Reshaping a minibinder against YtxJ

The target is the bacillithiol system redox-active protein YtxJ from Flavobacteriaceae: MSTLFTPFTQAEQLENMLEESITKPVLIFKHSTRCGISRMVLKRFENSVEKYAQQYRLYYLDLLNYRELSNSIADKFEVVHESPQILVIKNGQVVHSASHYDILEINFEKFI

The starting binder has 79 residues: QFNLNAYAFENKEARDEAEHLESLRRAARRVRRKIQRLRRQGKDSEDNPRYRMLREQYAELRRFIGKSAARLRRLIAQQ

Backbone model:
């Protein structure tokens, strides 16, 4: 996993993410290291997000080890869990979600 | 109707794989819909980079679906 991303491993981090999302969009990448499509999409996504790394707060969620955490944020934001998936949060709300190849179609400028 | 087998899975690994397979199938349906939209717009030409990209994505998803289905069958057989 790239150094651009902060690991999302504890439920308490969500409060910090919501606060950060007031001043800078927060992006969570849900990733499964066991899944070939998740690895391929992540590699392509890392390349595309790099030029926006100062304008986003980037987190990754390891689905192999933290499935319950993924389920709890899916319930909280009413977004169906998929892998791979991104969520973009602004002002404490999910303003964009995308899964699989749709992840790569994100318009980063839209949320800045 | 593969989803009926998901209720019989006692192995967590098999249940996770069935869920993954369903997710891949949903992704394939979404790509198929995007291809159909291009067809309705008359943009389904091999000269159209977006059409070629969607066709390639669909082919990749079909391969992942096949691998996931095969793995699920092996996991069920091990129960």
């Amino acid at each position: 996993m790239s150094t651009l991303f902060t690991p999302f491993t504890q439920a308490e981090q969500l409060e910090n993410m919501l606060e950060e999302s007031i001043t800078k969009p927060v992006l969570i990448f849900k990733h499964s290291t066991r899944c070939g499509i998740s690895r391929m999409v992540l590699k392509r996504f890392e390349n595309s997000v790099e030029k926006y790394a100062q304008q986003y707060r980037l987190y990754y969620l390891d689905l192999l080890n933290y499935r319950e955490l993924s389920n709890s944020i899916a319930d909280k934001f009413e977004v169906v869990h998929e892998s791979p998936q991104i969520l973009v949060i602004k002002n404490g709300q999910v303003v964009h979600s995308a899964s699989h190849y749709d992840i790569l179609e994100i318009n980063f400028e839209k949320f800045i | 109707q593969f989803n009926l087998n998901a209720y019989a899975f006692e192995n967590k690994e098999a249940r996770d794989e069935a869920e993954h397979l369903e997710s891949l199938r949903r992704a394939a349906r979404r790509v198929r819909r995007k291809i159909q939209r291009l067809r309705r717009q008359g943009k389904d030409s091999e000269d159209n980079p977006r059409y070629r990209m969607l066709r390639e994505q669909y082919a990749e998803l079909r391969r992942f679906i096949g691998k996931s289905a095969a793995r699920l069958r092996r996991l069920i057989a091990q129960q």

The site has a partly hydrophobic side, formed by target Cys35, Gly36, Ile37, His100 and Tyr101, and a charged side that includes target Arg67, Glu82, Asp102 and Glu105. Binder helix 2 supplies the salt bridges and some packing, while helix 3 lies against target Gly36, Ile37 and Tyr101. All structures and binding effects described here are computed, not measured.

1. E13D+L61F. Binder Glu13, on helix 2, has no stable partner, and Leu61, on helix 3, rests against target Tyr101. Adding this pair should make binding much weaker. The variant cannot be placed reliably on the target, so there are no contacts to tell us which swap is responsible. The starting design remains the incumbent.

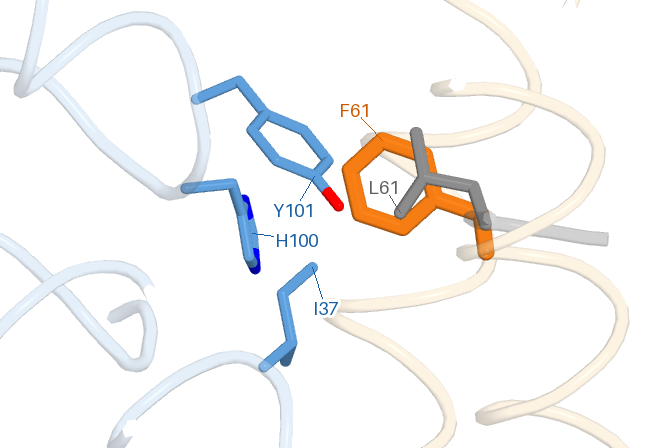
L61F beside target Ile37, His100 and Tyr101, with the old side chain gray, the new one orange and target residues blue. Each close-up shows one of several predicted models, with close polar atoms joined by dashes; some don't hold up in repeat predictions, and the text doesn't count them.

2. D16N+R25M. Neither Asp16 nor Arg25, both on binder helix 2, consistently reaches the target. Under these swaps, predicted binding is essentially unaffected. Asn16 only grazes target Arg67 and Met25 finds no partner, so neither charge appears to matter much. We keep the incumbent.

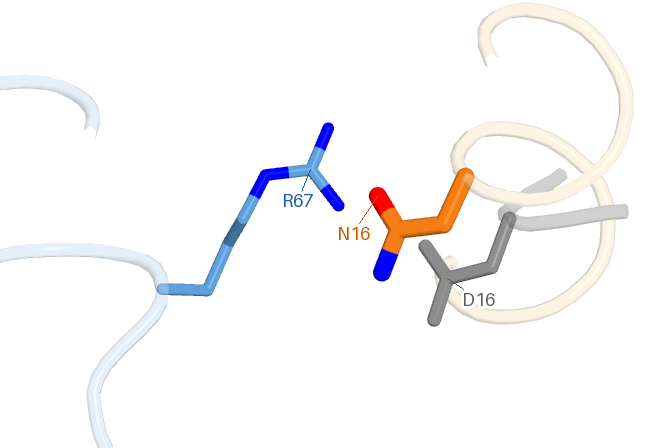
D16N beside target Arg67.

3. L61F+F64E. Binder Leu61 leans on target Tyr101, and Phe64, a turn along helix 3, covers target Gly36 and Ile37. Predicted affinity goes up, and this variant becomes the incumbent. Phe61 spans target Ile37, His100 and Tyr101, while Glu64 lies against target Cys35 and Ile37 and hydrogen bonds to the Gly36 backbone. Binder Asp16 and Arg71 now reach target Arg67 and Arg34, though binder Arg30 and Lys34 give up some polar contacts. Since Phe61 was also present in step 1, its broader packing may pay off only with a suitable neighbour at 64.

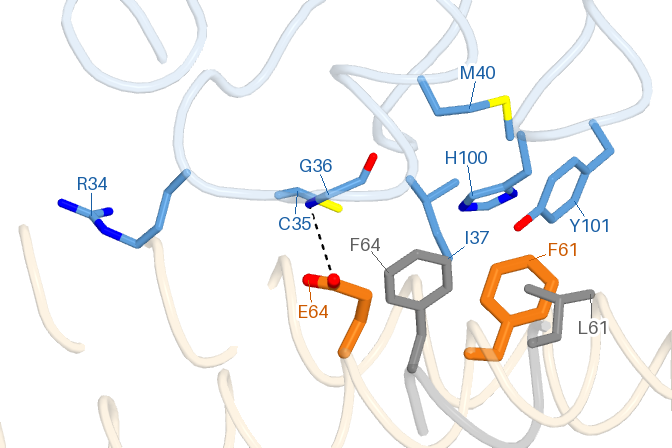
L61F+F64E with target Cys35, Gly36, Ile37, His100 and Tyr101.

4. H20Q+F61Q. Binder His20 touches target Cys35, and Phe61 sits among target Ile37, His100 and Tyr101. With both swaps, the modelled complex seems about as tightly bound, and the incumbent stays. Gln20 hydrogen bonds to target Ser83, and Gln61 keeps Ile37 and Tyr101 but loses His100. New polar contacts may be offsetting lost packing.

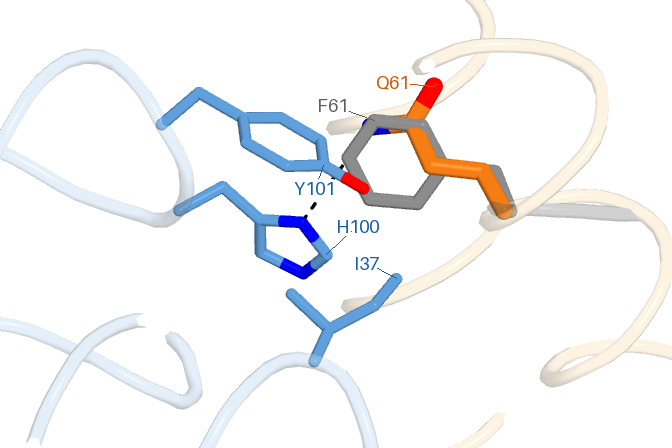
F61Q with target Ile37, His100 and Tyr101.

5. K12P. Binder Lys12 brushes target Arg67 and Glu68. We'd expect this variant to bind on par with the incumbent, which we retain. Pro12 makes no lasting contact, and is probably tolerated because it sits early in helix 2, where proline does least harm.

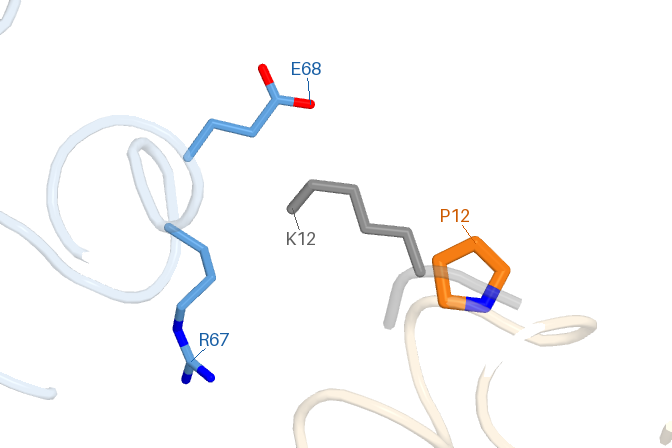
K12P near target Arg67 and Glu68.

6. H20L+E64L. Binder His20 and Glu64 both touch target Cys35, and Glu64 also engages target Ile37 and the Gly36 backbone. If we introduce the two leucines, the prediction is far looser binding, and we discard them. No dependable arrangement of the complex emerges. Leucine cannot replace the hydrogen bond from Glu64, a plausible cause, but this step does not separate the swaps.

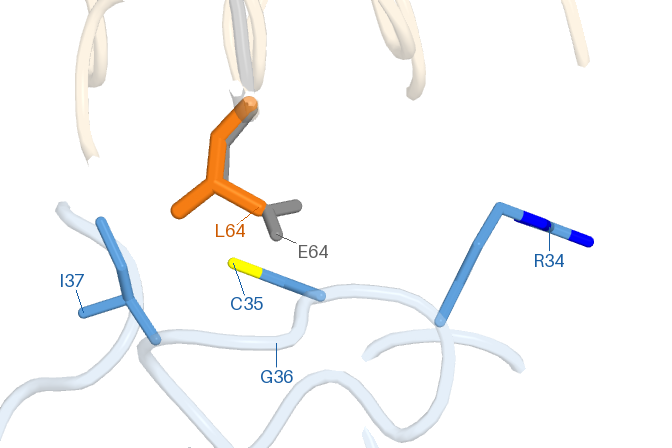
E64L, overlaid on the earlier design's pose, with target Cys35, Gly36 and Ile37.

7. R71S. Binder Arg71, on helix 3, lies against target Arg34, placing like charges close together. This swap should make binding weaker, so Arg71 stays. Ser71 no longer reaches the target. Arginines can stack despite their charge, and that packing seems to outweigh the repulsion here.

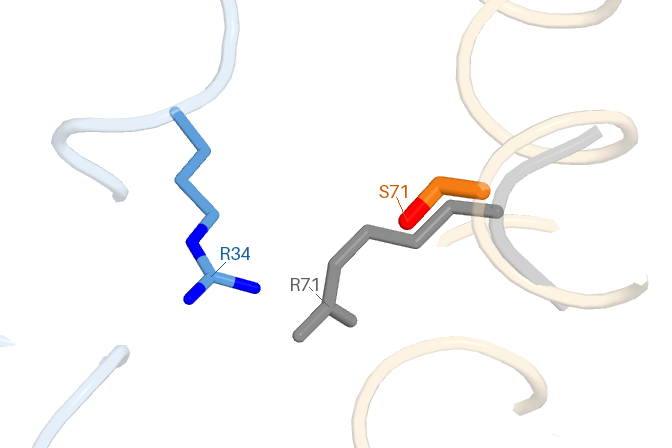
R71S beside target Arg34.

8. R26Y+A27L. On binder helix 2, Arg26 forms a salt bridge with target Glu82, and Ala27 sits against target His100. Under these swaps, computed binding is much worse, and neither is kept. The binder has no well-defined position on the target. The lost salt bridge, crowding of His100 by leucine, or both could account for that.

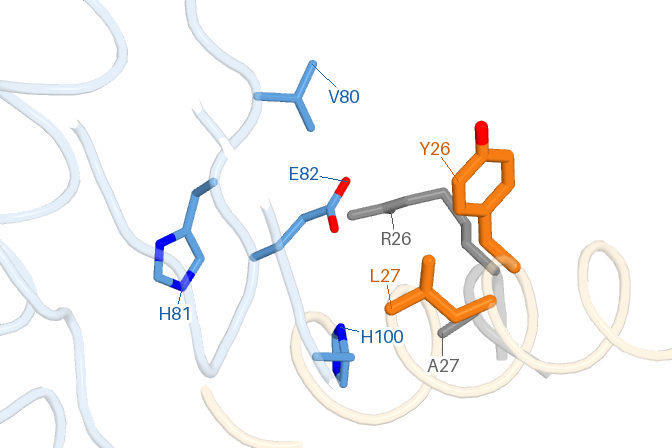
R26Y+A27L with target Val80, His81, Glu82 and His100.

9. S23Y. Binder Ser23, on the same face of helix 2, nestles against target Glu82. Predicted affinity goes down sharply, leaving the incumbent in place. The variant does not dock convincingly, and my reading is that the helix runs too close to the target here to admit a ring.

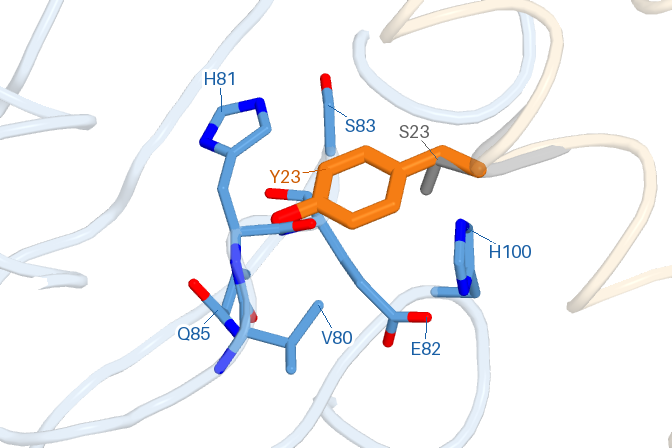
S23Y, overlaid on the earlier design's pose, with target His81, Glu82, Ser83 and His100.

10. E64L. Binder Glu64 lies along target Cys35 and Ile37 and bonds to the Gly36 backbone. With this swap alone, the modelled complex seems far more loosely bound, so Glu64 stays. Again there is no reliable placement, which means E64L would suffice to explain step 6. With Phe61 present, both leucine and phenylalanine at 64 have fared badly, suggesting that the glutamate's hydrogen bond anchors this arrangement.

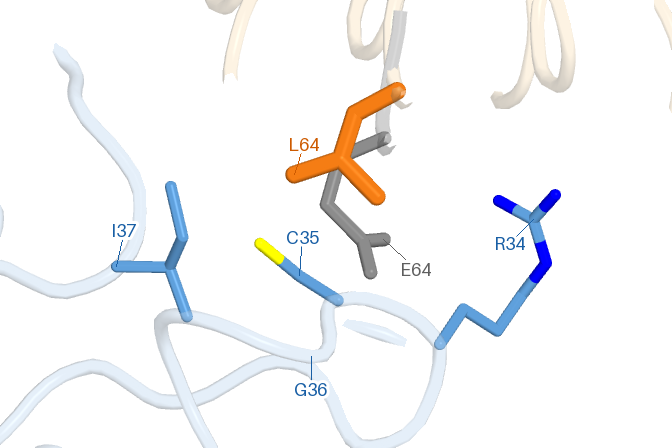
E64L with target Arg34, Cys35, Gly36 and Ile37.

11. E19T. Binder Glu19, on helix 2, makes a salt bridge with target Arg67. We'd expect the variant to bind more weakly than the incumbent, and it is dropped. Thr19 merely skims target Arg67 and His81. Binder Ser23 gains a hydrogen bond to the target Ser83 backbone, apparently too little to replace the charge pair.

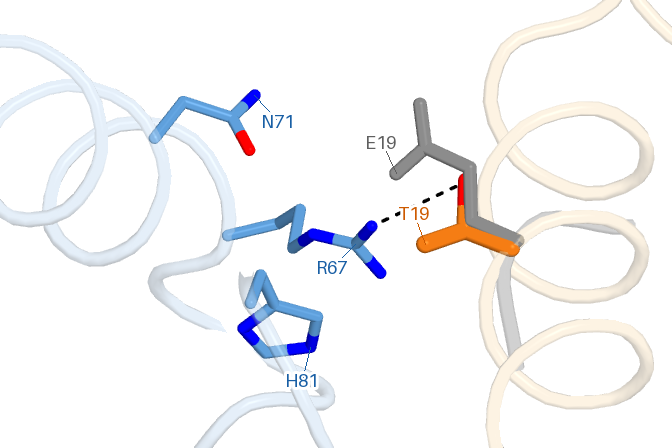
E19T with target Arg67, Asn71 and His81.

12. R30H+K34N. Further along binder helix 2, Arg30 pairs with target Glu82, and Lys34 just reaches target Asp102. If we introduce both swaps, we should see looser binding, so they are set aside. Neither shorter side chain holds a contact. This acidic patch probably favors long, positive residues, though we cannot divide the loss between the two.

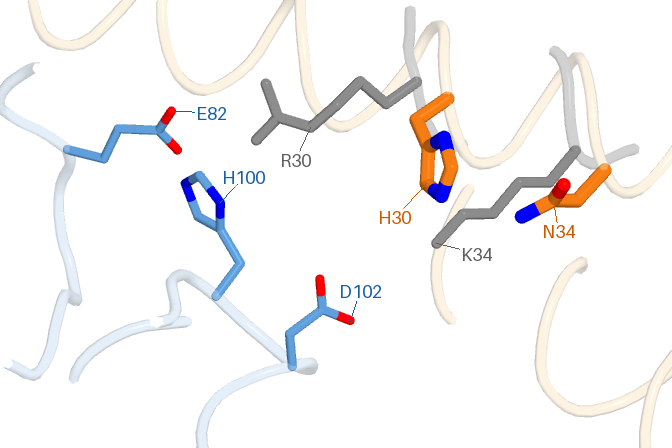
R30H+K34N with target Glu82, His100 and Asp102.

13. E60A. Binder Glu60, on helix 3, touches target Ile37 and hydrogen bonds to target Tyr101. Adding E60A should make binding tighter, and it joins the incumbent. Ala60 keeps the Ile37 contact without the hydrogen bond, so contacts alone do not explain the gain. Perhaps a carboxylate is costly beside this hydrophobic surface, or alanine steadies the helix.

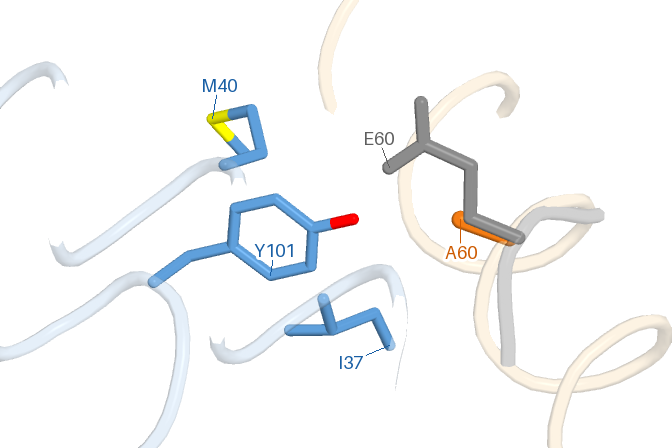
E60A with target Ile37, Met40 and Tyr101.

14. D16N+R63V. Binder Asp16 rests on target Arg67, while Arg63, on helix 3, has no regular partner. Under these swaps, predicted binding is about the same, and the incumbent stands. Asn16 still meets Arg67 and Val63 stays clear of the target, suggesting that the contact at 16 needs no charge.

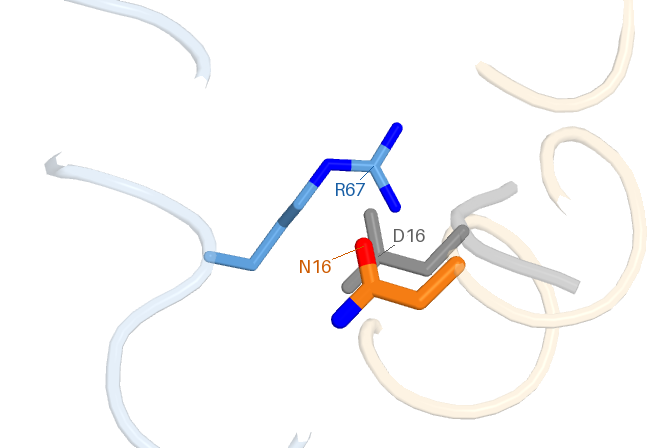
D16N with target Arg67.

15. E13D+A27G. Binder Glu13 is off the interface, and Ala27 presses on target His100. Predicted affinity goes up by a large margin, making this the incumbent. Asp13 remains unengaged and Gly27 scarcely meets His100, but binder His20 and Ser23 gain hydrogen bonds to target Ser83, and Ser23 settles against target Glu82. Removing the methyl group may let helix 2 sit closer, which would fit the result with leucine in step 8, although A27G is never tested alone.

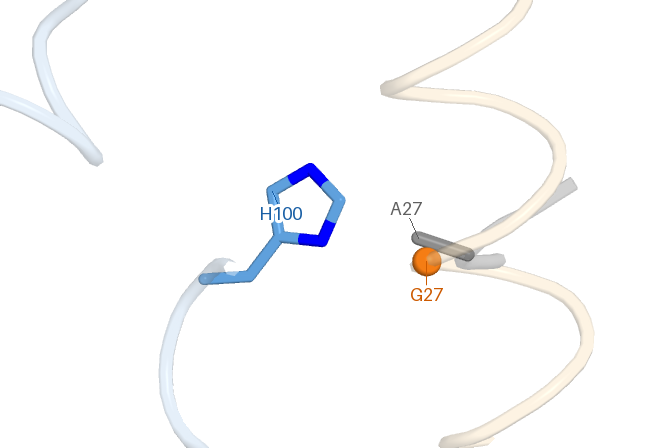
A27G beside target His100.

16. D16N+E22A. Binder Asp16 lies against target Arg67, with a backbone hydrogen bond, while Glu22, also on helix 2, has no steady partner. With these swaps, the modelled complex seems just about as tightly bound, and neither is adopted. Asn16 keeps the packing, and binder Lys12 gains a salt bridge to target Glu68, to no evident net benefit.

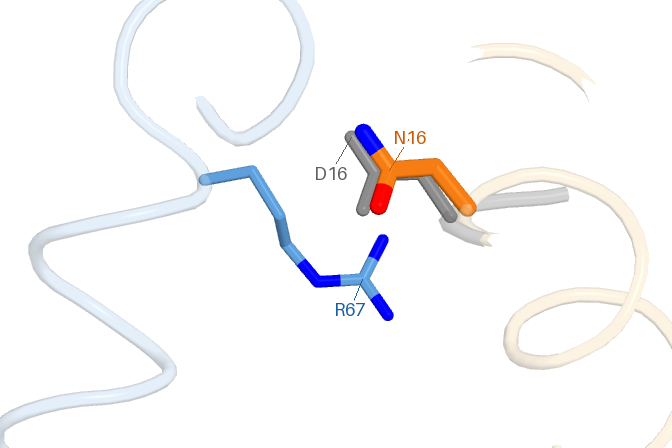
D16N next to target Arg67.

17. F2L. Binder Phe2 sits in the N-terminal loop and makes no stable target contact. We'd expect binding on par with the incumbent's, so Phe2 stays. Leu2 is equally uninvolved, presumably because the loop lies away from the site.

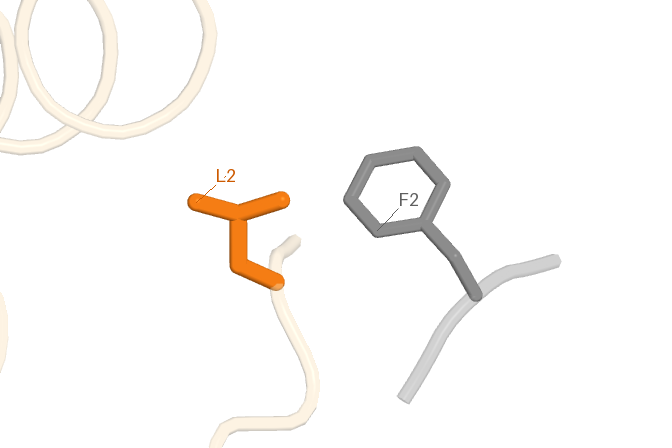
F2L, with the old binder overlaid on the new pose and no target residue near enough to draw.

The best design is the one from step 15, carrying E13D+A27G+E60A+L61F+F64E. Its interface is confidently modelled, and it is predicted to bind far better than the start.

Its sequence is: QFNLNAYAFENKDARDEAEHLESLRRGARRVRRKIQRLRRQGKDSEDNPRYRMLREQYAAFRREIGKSAARLRRLIAQQ

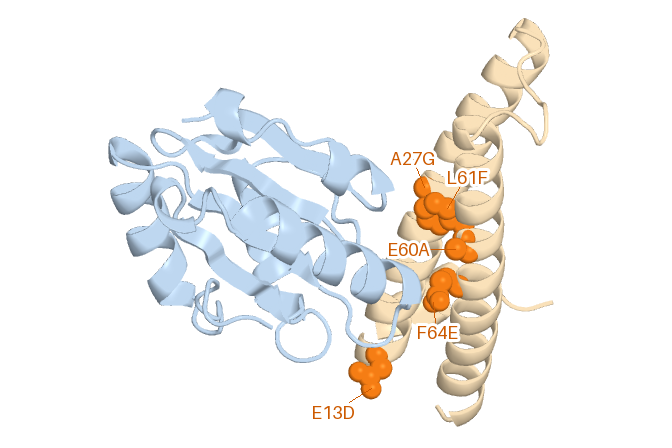
The whole final complex, with the target pale blue, the binder pale orange and side chains that differ from the start as orange spheres.

On binder helix 2, the predictions favor long, complementary charges: Glu19 for target Arg67, Arg26 and Arg30 for target Glu82, and Lys34 for target Asp102, although only Glu19 is tested alone. Between these they favor small residues, Ser23 and Gly27, where the helix approaches target Glu82, Ser83 and His100, and a hydrogen-bonding residue at 20.

On helix 3, they favor Ala60 against target Ile37 and Phe61 across target Ile37, His100 and Tyr101, though glutamine at 61 is tolerated alongside Gln20. They also favor Glu64 bonded to the target Gly36 backbone and Arg71 against target Arg34. The swaps tried at binder positions 2, 12, 16, 22, 25 and 63 make little predicted difference. What the predictions advise against is bulk at 23 and probably 27, a hydrophobic residue at 64 beside Phe61, and shortening Arg71 or the main salt-bridging side chains.